Reading the Interface: An Antibody Fv Against the Antiterminator RfaH

The surface this binder covers is mostly positive. Lysines and arginines from loops, strands and one helix crowd together, with a strip of helix at the edge that also offers a glutamate and an asparagine. The target is the transcriptional antiterminator RfaH from Polynucleobacter, and the binder is an antibody Fv. No structure or outcome here is measured: each effect is judged from a computed model of the complex and how favorable its interface looks.

Target sequence: MNWYVIHTKPRQEFRAQENLQNQGFEVYLPTISKEVIRSKSLEAKPEPLFARYLFIQLDQLHSNWFPIRSTRGVHQMLRFGMNTDPVKVPNELLELIKEQAKSFGQTTQKIFESNEQVMIQEGPMKGLSGSFQEIQQQANGEMRAMVLIDLLGKLQKIQVPVATLSKLH

Starting binder, heavy-chain then light-chain: VH: EVQLVESGGGLVQPGRSLRLSCAASGFTFSSYDMHWVRQVPGKGLEWVSGIEDNSGNTGYVKSVKGRFTISRDNAKNSLYLQMNSLRAEDTALYYCVKFPEYDDDDYGDDSWGQGTLVTVSS VL: DIQMTQSPSTLSASVGDRVTITCRASQSISDYLAWYQQKPGKAPKFLIYKADTLGRGTPSRFSGSGDGTEFSLTISSLQPDDFATYYCLELLSMSNTFGQGTKVEIK

Predicted starting complex, target first:
């Protein structure tokens, strides 16, 4: 049993994963959590770590390779150069990728509640704390939080990137 | 504006062949999967066949597999359905369809043609 | 191939009623599920994409839910314009299977 690389169609990594799994293949799609707006709150949603790539475990002698390239969402099995077999992924590299994906997936897709105390970790407002109010998505797709802070004895509403906030306990 | 115009329907005898065409305009045809869907008047929708944008992967409902062949010509913005060995149960209105593509940012629009009627009767 | 089973086949309801139509897939299709509305003599009209995302121009009284194998379409307050047949469609596999349809009749 070896691991190989699947090149997917753009933005169809999860479709390819689901279709391959439904055929009984063992696949690994590395993901990270990304924040999205839902009803003015931030929710975690998986996103591919490597756009257009996932890994599939196959036995050269016993696996039925034929249906892979005709699976919806799959573009091809990855090959390099002329006269090449499909690219094999060393197990050591795959374990490194799994560790890196686990690290990124645990880094902070924080879900904040209204009026929760937060601290700003980056930018010109670094070090200030306040209460989380709501999230808004900007026209450019950026997620910004409305935070109520105490500035010189007055409460002020400010917008900051959601990624700069942490919970304060 | 997206337009899909089907042609090639008509009355044919069982066992004969017919070729449906669909002329597409108003979008980048080569970027989208394309499909044929049929409907017997007064009955439900049935997906018949589909073809991927660039890979040439095709799919067929079991009742037409081996008899129908979907194809496309991206240079002519055209979709085709070659229907061989036609049967009475193939009688239906045939739609050329672009389904929404899966996309997190864009809900995707679909488009349906007006349909072309195929009648298989002796 | 993936089979889609819709329920009920027909329902009768009054204006203002809350109506729910269900769709079950024979295997997981994640959120690759769309809902269509079709009125007599017309081509189907797109309503919902990704199981729960309203299409452009879809009235807010429509909502979708579900993931995996079980899905529903809800009309929160049925209007006279909602008399139609509704279809679910799986968009995961190359077969793109429709459900058999649910006819909504308004009393």
């Amino acid at each position: 049993m070896n691991w190989y690389v699947i090149h997917t169609k753009p933005r169809q990594e999860f479709r390819a994963q689901e279709n391959l799994q439904n055929q009984g293949f063992e696949v690994y799609l590395p993901t990270i959590s990304k924040e999205v707006i839902r009803s003015k709150s931030l929710e975690a949603k998986p996103e591919p770590l490597f756009a257009r790539y996932l890994f599939i475990q196959l036995d050269q002698l016993h696996s039925n390779w034929f249906p892979i390239r005709s699976t919806r969402g799959v573009h091809q099995m990855l090959r390099f150069g002329m006269n090449t077999d499909p690219v094999k992924v060393p197990n050591e590299l795959l374990e490194l990728i799994k560790e890196q994906a686990k690290s990124f997936g645990q880094t902070t897709q924080k879900i904040f509640e209204s009026n929760e105390q937060v601290m700003i970790q980056e930018g010109p407002m670094k070090g200030l704390s306040g209460s989380f109010q709501e999230i808004q998505q900007q026209a450019n797709g950026e997620m910004r939080a409305m935070v109520l802070i105490d500035l010189l004895g007055k409460l002020q509403k400010i917008q900051v990137p959601v990624a700069t906030l942490s919970k304060l306990h | 504006e997206v337009q899909l115009v089907e042609s090639g329907g008509g009355l044919v005898q069982p066992g004969r062949s017919l070729r449906l065409s669909c002329a597409a305009s108003g979008f980048t045809f080569s970027s989208y999967d394309m499909h044929w869907v049929r409907q017997v008047p007064g009955k439900g929708l049935e997906w018949v066949s589909g073809i991927e944008d660039n890979s040439g992967n095709t799919g067929y409902v079991k009742s037409v597999k081996g008899r129908f062949t979907i194809s496309r010509d991206n240079a002519k913005n055209s979709l085709y359905l070659q229907m061989n060995s036609l049967r009475a149960e193939d009688t239906a209105l045939y739609y050329c369809v672009k389904f929404p593509e899966y996309d997190d940012d864009d809900y995707g629009d679909d488009s349906w043609g007006q349909g072309t009627l195929v009648t298989v009767s002796s | 191939d993936i089979q889609m089973t819709q329920s009920p086949s027909t329902l009768s309801a009054s204006v203002g009623d809350r109506v729910t139509i269900t769709c079950r897939a024979s295997q997981s299709i994640s959120d690759y599920l769309a809902w269509y509305q079709q009125k007599p003599g017309k081509a189907p009209k797109f309503l919902i994409y990704k199981a729960d995302t309203l299409g452009r121009g879809t009235p807010s009284r429509f909502s979708g839910s579900g993931d995996g194998t079980e899905f529903s379409l809800t009309i929160s307050s049925l209007q006279p314009d909602d008399f139609a047949t509704y279809y679910c469609l799986e968009l995961l596999s190359m077969s793109n299977t429709f459900g058999q349809g649910t006819k909504v009749e308004i009393k």

Numbering runs sequentially along each chain, not by an antibody scheme. In the starting model, heavy-chain Asp33, Asp53, Asp103 and Asp104 and light-chain Asp52 form salt bridges with the target's basic residues. Light-chain Tyr32 and Leu92 pack on the helix at Arg15. This design is the first reference; a mutant replaces it only when predicted to bind better.

What is the binding outcome of heavy-chain p.Asp33Glu + light-chain p.Tyr32Lys? Asp33, in the first heavy-chain loop, forms salt bridges with the target's Lys9 and Arg72. Tyr32, in the first light-chain loop, packs on Arg15 and hydrogen-bonds to its backbone.

Prediction: A large reduction; the reference stays. The model no longer places the binder reliably, so no new contacts can be read. Glu33 keeps the negative charge, so loss of the aromatic ring at 32 may matter more, though the pair cannot be separated.

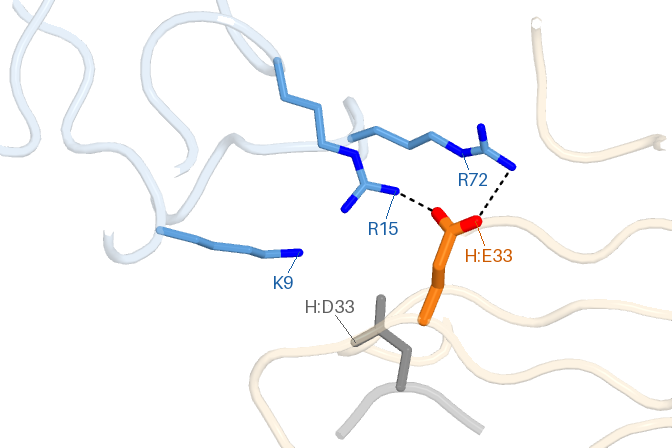
Heavy-chain p.Asp33Glu, with the old side chain in gray, the new one in orange and the target's Lys9, Arg15 and Arg72 in blue. Each close-up shows one of several predicted models, with close polar atoms joined by dashes; the text counts only contacts that most of the models share.

Verdict on heavy-chain p.Asn57Trp + light-chain p.Asp52Tyr? Asn57, in the second heavy-chain loop, packs on the target's Ser70. Asp52, in the second light-chain loop, forms a salt bridge with Arg38.

Prediction: Beneficial; both replacements enter the reference. Trp57 now packs on Arg72, while Tyr52 packs on and hydrogen-bonds to Arg38. Heavy-chain Glu52 also gains packing on Lys9, though Asp33 loses its salt bridge with Arg72. Aromatic rings often pack well against arginine, which probably helps at one or both positions.

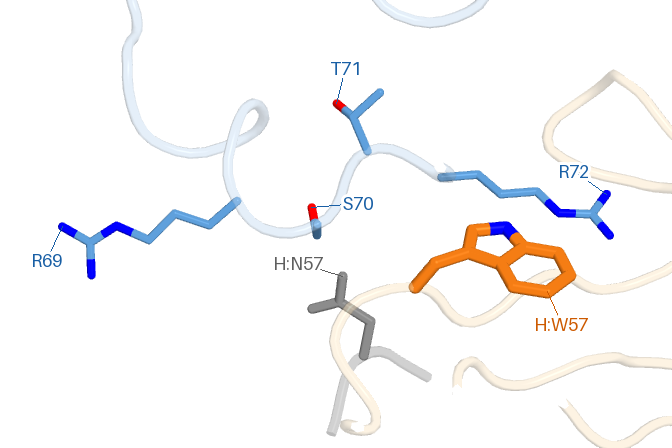
Heavy-chain p.Asn57Trp beside the target's Arg69, Ser70, Thr71 and Arg72.

Compare the light-chain p.Tyr52Asp + p.Leu92Asp mutant with the reference: which binds the target more tightly? Tyr52 holds Arg38 as just described. Leu92, in the third light-chain loop, packs on the target's Arg15 and Glu18, and its backbone hydrogen-bonds to Asn19.

Prediction: The reference does, by a wide margin. The mutant has no trustworthy placement. Asp92 would swap a greasy side chain for a charged one close to Glu18, a likely source of trouble, but the return to Asp52 may contribute.

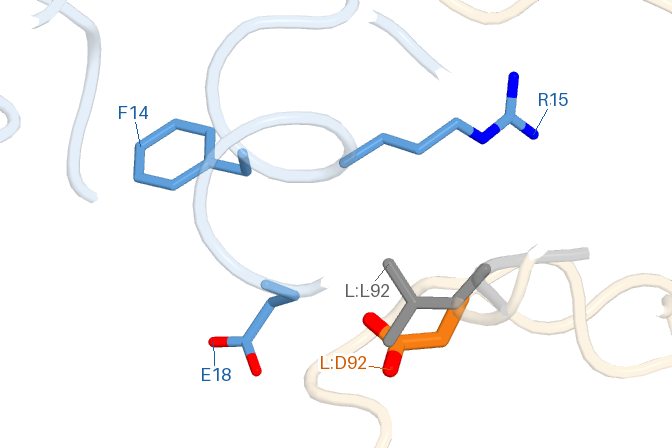
Light-chain p.Leu92Asp laid onto the earlier design's pose, with the target's Phe14, Arg15 and Glu18.

Does light-chain p.Tyr32Asn + p.Leu92Arg strengthen or weaken the complex with the target? Both original side chains pack on Arg15, and Leu92 also reaches Glu18.

Prediction: It weakens it greatly, and the reference is kept. Again the modelled binder has no dependable position. The mutant gives up an aromatic and a greasy side chain together, so packing on the helix is probably lost; which loss costs more is unknown.

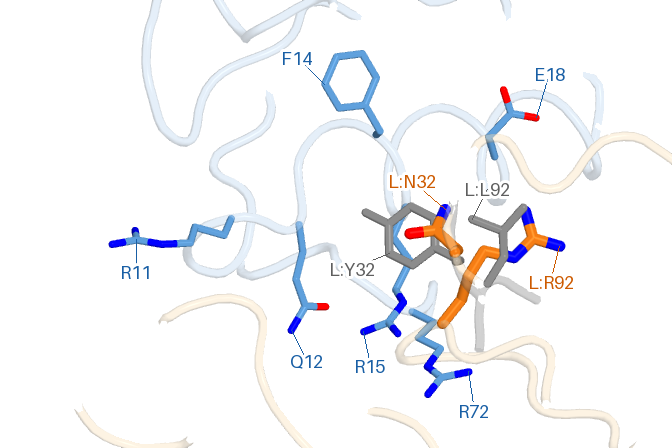
Light-chain p.Leu92Arg and p.Tyr32Asn laid onto the earlier design's pose, with the target's Arg11, Gln12, Phe14, Arg15, Glu18 and Arg72.

What is the binding outcome of heavy-chain p.His35Asn + light-chain p.Tyr32Glu? His35, in the first heavy-chain loop, only grazes the target's Arg72, while Tyr32 packs on Arg15.

Prediction: A large reduction, so the reference is unchanged. The model gives no reliable pose. Glu32 brings a charge opposite to that of Arg15, yet this does not rescue the mutant, which suggests that charge is a poor substitute for the ring. The His35 replacement could share the blame.

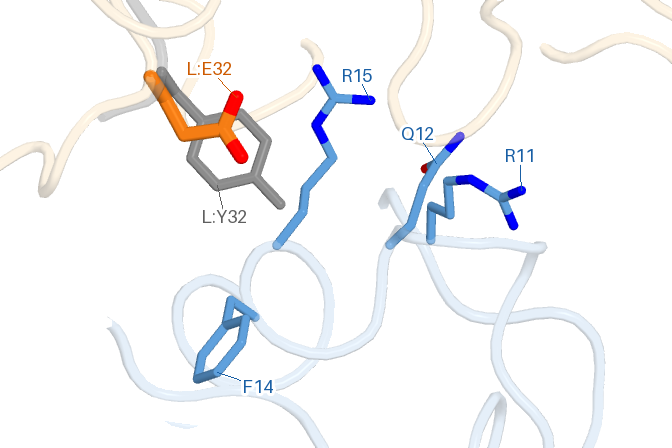
Light-chain p.Tyr32Glu laid onto the earlier design's pose, with the target's Arg11, Gln12, Phe14 and Arg15.

Verdict on heavy-chain p.Tyr102His + p.Tyr107Asp? Both sit in the third heavy-chain loop. Tyr102 lightly brushes the target's Pro10 and Arg11; Tyr107 has no steady contact.

Prediction: Neutral; neither replacement is carried forward. His102 packs on and hydrogen-bonds to Arg11, while Asp107 still touches nothing steadily. The binder shifts, and light-chain Asp31 loses its salt bridge with Lys45 as Tyr52 loses its hydrogen bond to Arg38. These losses may offset the gains.

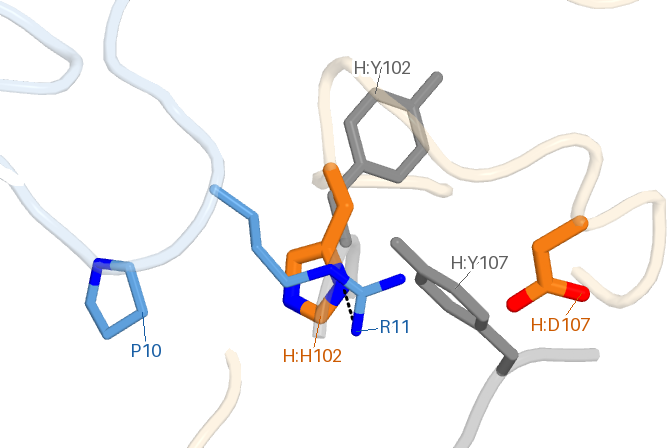
Heavy-chain p.Tyr102His and p.Tyr107Asp near the target's Pro10 and Arg11.

Compare the heavy-chain p.His35Glu + p.Asp104Trp mutant with the reference: which binds the target more tightly? His35 has only slight contact with Arg72. Asp104, in the third heavy-chain loop, packs on the target's Arg11 and forms a salt bridge with it.

Prediction: Neither; they look equivalent, and the reference stands. Glu35 has no steady contact, and Trp104 hardly meets Arg11. The backbone of Tyr102 gains a hydrogen bond to Arg11, which may partly make up for the missing salt bridge.

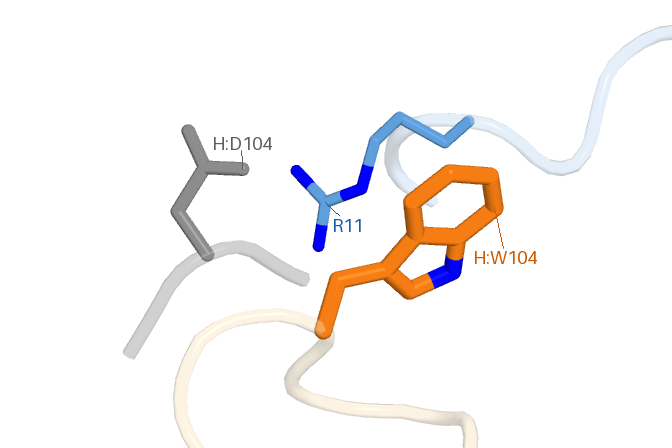
Heavy-chain p.Asp104Trp, with the old binder laid onto the new pose and the target's Arg11 shown.

Does heavy-chain p.Glu52Asp + p.Asn54Asp strengthen or weaken the complex with the target? Both lie in the second heavy-chain loop. Glu52 packs on the target's Lys9 and hydrogen-bonds to the backbone of Gly73; Asn54 makes only slight contact with Lys9 and His75.

Prediction: It strengthens it, and both replacements join the reference. Asp52 and Asp54 each form a salt bridge with Lys9, although Asp104 loses its own with Arg11. Placing more negative charge around a lysine is the likely benefit, with the two contributions unseparated.

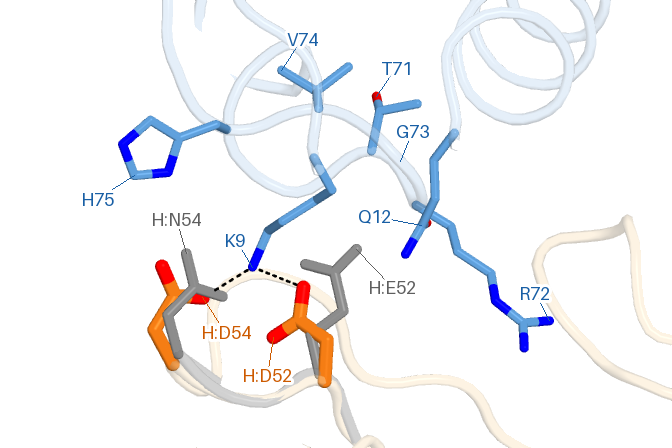
Heavy-chain p.Glu52Asp and p.Asn54Asp around the target's Lys9, Gln12, Thr71, Arg72, Gly73, Val74 and His75.

What is the binding outcome of heavy-chain p.Gly56Leu + light-chain p.Leu92Asn? Gly56, in the second heavy-chain loop, lightly meets the target's Arg69 and Ser70. Leu92 packs on Arg15 and Glu18.

Prediction: A large reduction; the reference remains. No confident placement emerges. Asn92 is uncharged, so repulsion is not needed to explain a loss here: a polar side chain may simply pack less well than leucine. Added bulk at 56 is an equally open suspect.

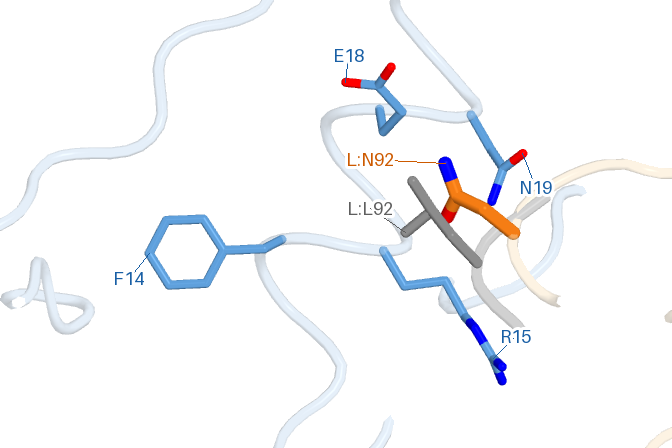
Light-chain p.Leu92Asn near the target's Phe14, Arg15, Glu18 and Asn19.

Verdict on heavy-chain p.Tyr102Asn + light-chain p.Leu91Ile? Tyr102 hardly touches the target's Arg11. Leu91, in the third light-chain loop, hydrogen-bonds to Arg15 through its backbone.

Prediction: Neutral, so neither is adopted. Asn102 also has little contact with Arg11, and Ile91 keeps the backbone bond to Arg15. Isoleucine resembles leucine in size and greasiness, which fits the lack of change.

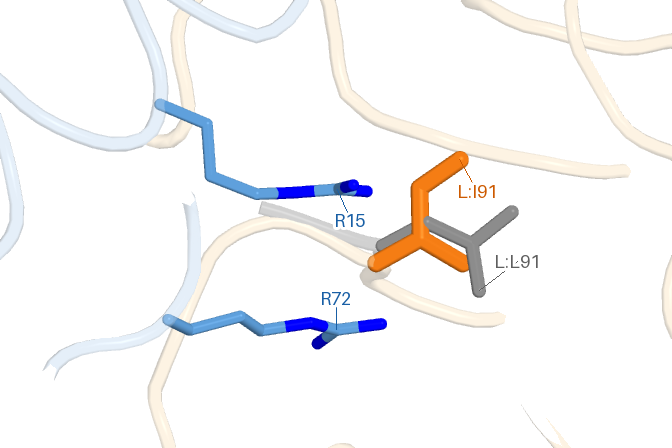
Light-chain p.Leu91Ile near the target's Arg15 and Arg72.

Compare the heavy-chain p.Gly56Leu + light-chain p.Tyr32Asn mutant with the reference: which binds the target more tightly? Gly56 lies close to Arg69 and Ser70 with little contact, and Tyr32 packs on Arg15.

Prediction: The reference does, by far. The mutant cannot be placed with confidence. Losing the ring at 32 is a plausible cause, but Leu56 is present too, so neither can be singled out.

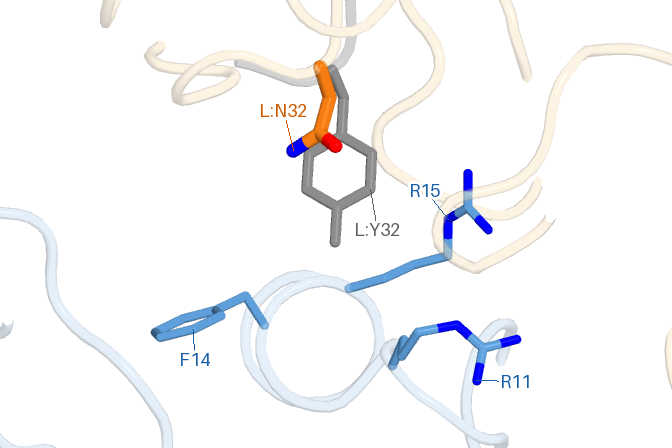
Light-chain p.Tyr32Asn laid onto the earlier design's pose, with the target's Arg11, Phe14 and Arg15.

Does heavy-chain p.Tyr102His + light-chain p.Ser93Leu strengthen or weaken the complex with the target? Tyr102 barely reaches Arg11. Ser93, in the third light-chain loop, hydrogen-bonds to Arg72 through its backbone.

Prediction: It strengthens it, and both replacements enter the reference. His102 packs on Arg11 and adds a backbone hydrogen bond to it; Leu93 keeps the backbone bond to Arg72. The new Arg11 contacts may help, but the listed contacts do not show what Leu93 adds.

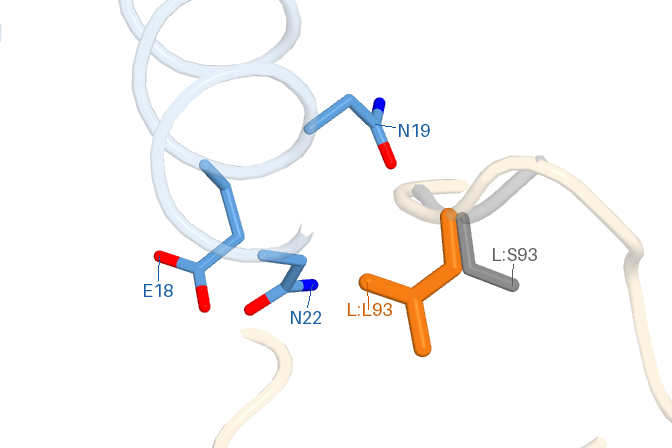
Light-chain p.Ser93Leu near the target's Glu18, Asn19 and Asn22.

What is the binding outcome of light-chain p.Tyr52Arg + p.Leu91Val? Tyr52 packs on and hydrogen-bonds to the target's Arg38. The backbone of Leu91 hydrogen-bonds to Arg15 and Arg72.

Prediction: A large reduction, leaving the reference in place. Arg52 has no steady contact, and Val91 keeps only the bond to Arg72. Arginine probably suits position 52 badly because it faces another positive charge, though Val91 may also contribute.

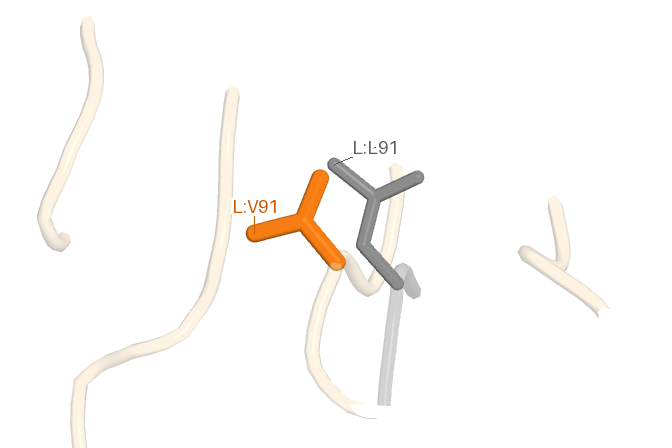
Light-chain p.Leu91Val, with the old binder laid onto the new pose and no target residue close enough to draw.

Verdict on heavy-chain p.Ser31Lys + light-chain p.Met94Asp? Ser31, in the first heavy-chain loop, has no steady contact. Met94, in the third light-chain loop, packs on the target's Asn19, Thr71 and Arg72, and its backbone hydrogen-bonds to Asn19.

Prediction: Neutral; the reference does not change. Lys31 still touches nothing steadily. Asp94 keeps the backbone bond but loses the packing, and Leu91 loses its bond to Arg72. Heavy-chain Asp103 gains a salt bridge with Arg11, which may balance the account.

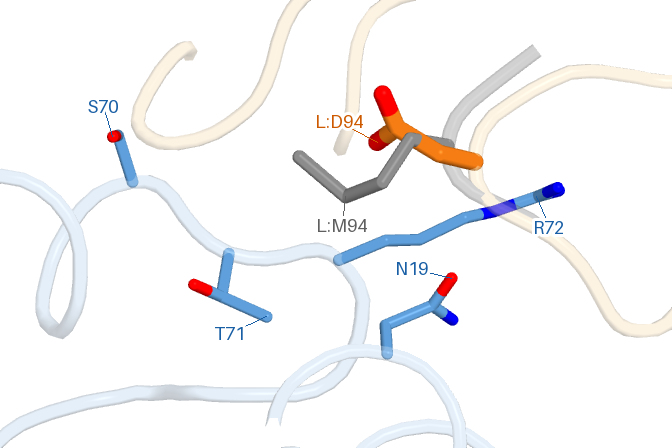
Light-chain p.Met94Asp near the target's Asn19, Ser70, Thr71 and Arg72.

Compare the light-chain p.Tyr32Gln + p.Leu91Phe mutant with the reference: which binds the target more tightly? Tyr32 now touches Phe14 and Arg15 only lightly, while the backbone of Leu91 bonds to Arg15 and Arg72.

Prediction: The reference does, by a large margin. The mutant's pose is unreliable. Gln32 is polar but not aromatic, and Phe91 is bulkier than leucine; either could disturb the fit.

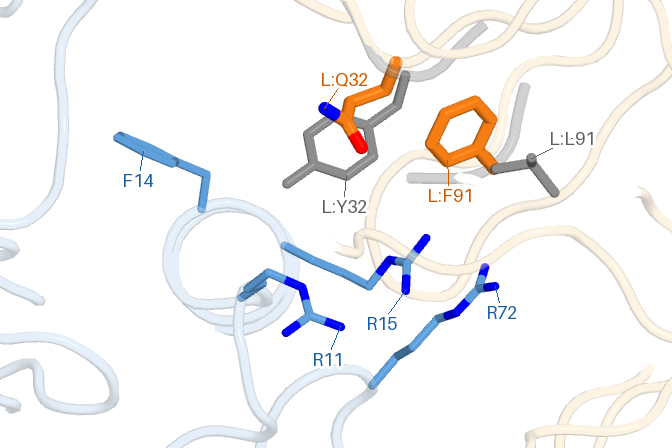
Light-chain p.Tyr32Gln and p.Leu91Phe laid onto the earlier design's pose, with the target's Arg11, Phe14, Arg15 and Arg72.

Does heavy-chain p.Gly56Phe + light-chain p.Tyr32Lys strengthen or weaken the complex with the target? Gly56 has slight contact with Arg69 and Ser70, and Tyr32 with Phe14 and Arg15.

Prediction: It weakens it greatly, and the reference holds. Phe56 packs on His75 and Gln76, and Lys32 forms a salt bridge with Glu18, but the binder shifts. Trp57 loses its packing on Arg72, Tyr52 its packing on Arg38, and Asp54 its salt bridge with Lys9. The new contacts probably do not repay those losses.

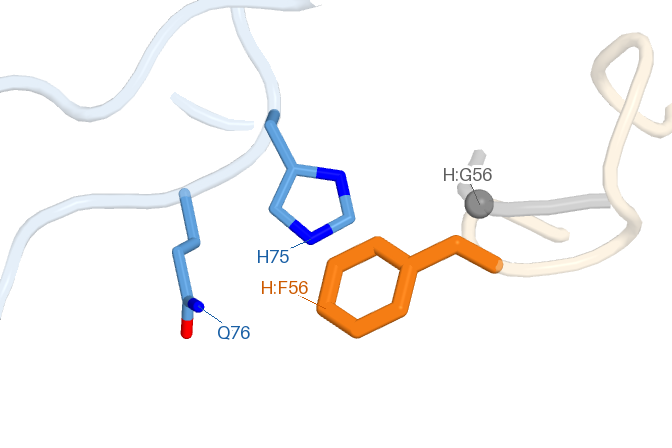
Heavy-chain p.Gly56Phe, with the old binder laid onto the new pose and the target's His75 and Gln76 shown.

What is the binding outcome of light-chain p.Tyr32Glu + p.Leu91Asp? Tyr32 lightly touches Phe14 and Arg15, and Leu91 makes backbone bonds to Arg15 and Arg72.

Prediction: A large reduction; the reference is retained. No dependable pose results. Two added acids near arginines do not help, perhaps because these positions need an aromatic and a greasy side chain more than charge.

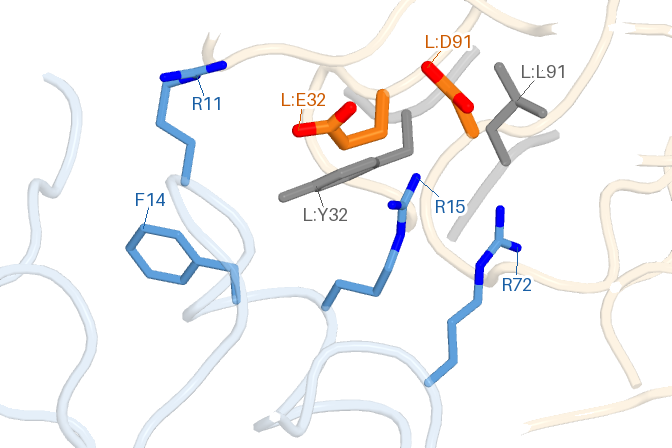
Light-chain p.Leu91Asp and p.Tyr32Glu laid onto the earlier design's pose, with the target's Arg11, Phe14, Arg15 and Arg72.

The overall best is therefore the reference set by heavy-chain p.Tyr102His + light-chain p.Ser93Leu, which also carries heavy-chain p.Asn57Trp, p.Glu52Asp and p.Asn54Asp and light-chain p.Asp52Tyr. It is predicted to bind far better than the starting design, with moderate confidence in its modelled interface.

Final binder, heavy-chain then light-chain: VH: EVQLVESGGGLVQPGRSLRLSCAASGFTFSSYDMHWVRQVPGKGLEWVSGIDDDSGWTGYVKSVKGRFTISRDNAKNSLYLQMNSLRAEDTALYYCVKFPEHDDDDYGDDSWGQGTLVTVSS VL: DIQMTQSPSTLSASVGDRVTITCRASQSISDYLAWYQQKPGKAPKFLIYKAYTLGRGTPSRFSGSGDGTEFSLTISSLQPDDFATYYCLELLLMSNTFGQGTKVEIK

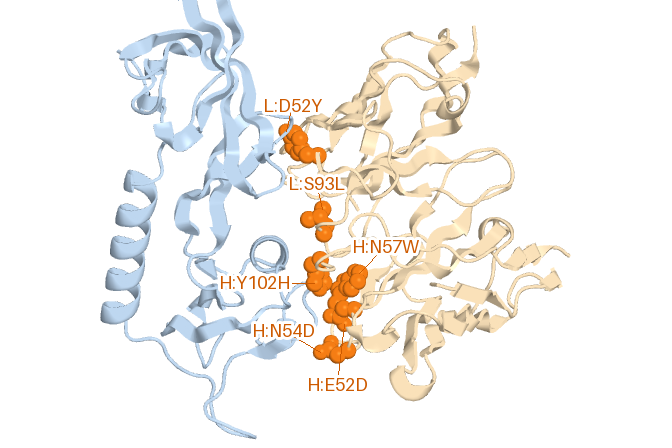
The whole final complex, with the target in pale blue, the binder in pale orange and the side chains that differ from the start as orange spheres.

What does this target want from a binder? The predictions favor acids in the second heavy-chain loop, where Asp52, Asp53 and Asp54 surround the target's Lys9. They favor aromatic side chains against arginine: heavy-chain Trp57 on Arg72 and light-chain Tyr52 on Arg38. His102 looks useful against Arg11, but it was neutral in one pairing and beneficial in another, so its value is uncertain.

On the light-chain side, they favor keeping Tyr32 and a greasy Leu92 against the helix. Every polar or charged replacement tried at either position accompanies a large predicted loss, though always with a second change. Position 91 tolerates isoleucine; valine, phenylalanine and aspartate appear only in mutants that fare much worse. Leucine at 93 is worth keeping, its role unexplained.

The predictions advise against arginine at light-chain 52, and suggest caution about bulk at heavy-chain Gly56, though no mutant isolates either. Heavy-chain Asp104 and light-chain Met94 seem more forgiving. The broader lesson is to match acids to exposed lysines, lay aromatics on arginines, and not trade the packing on the helix for charge.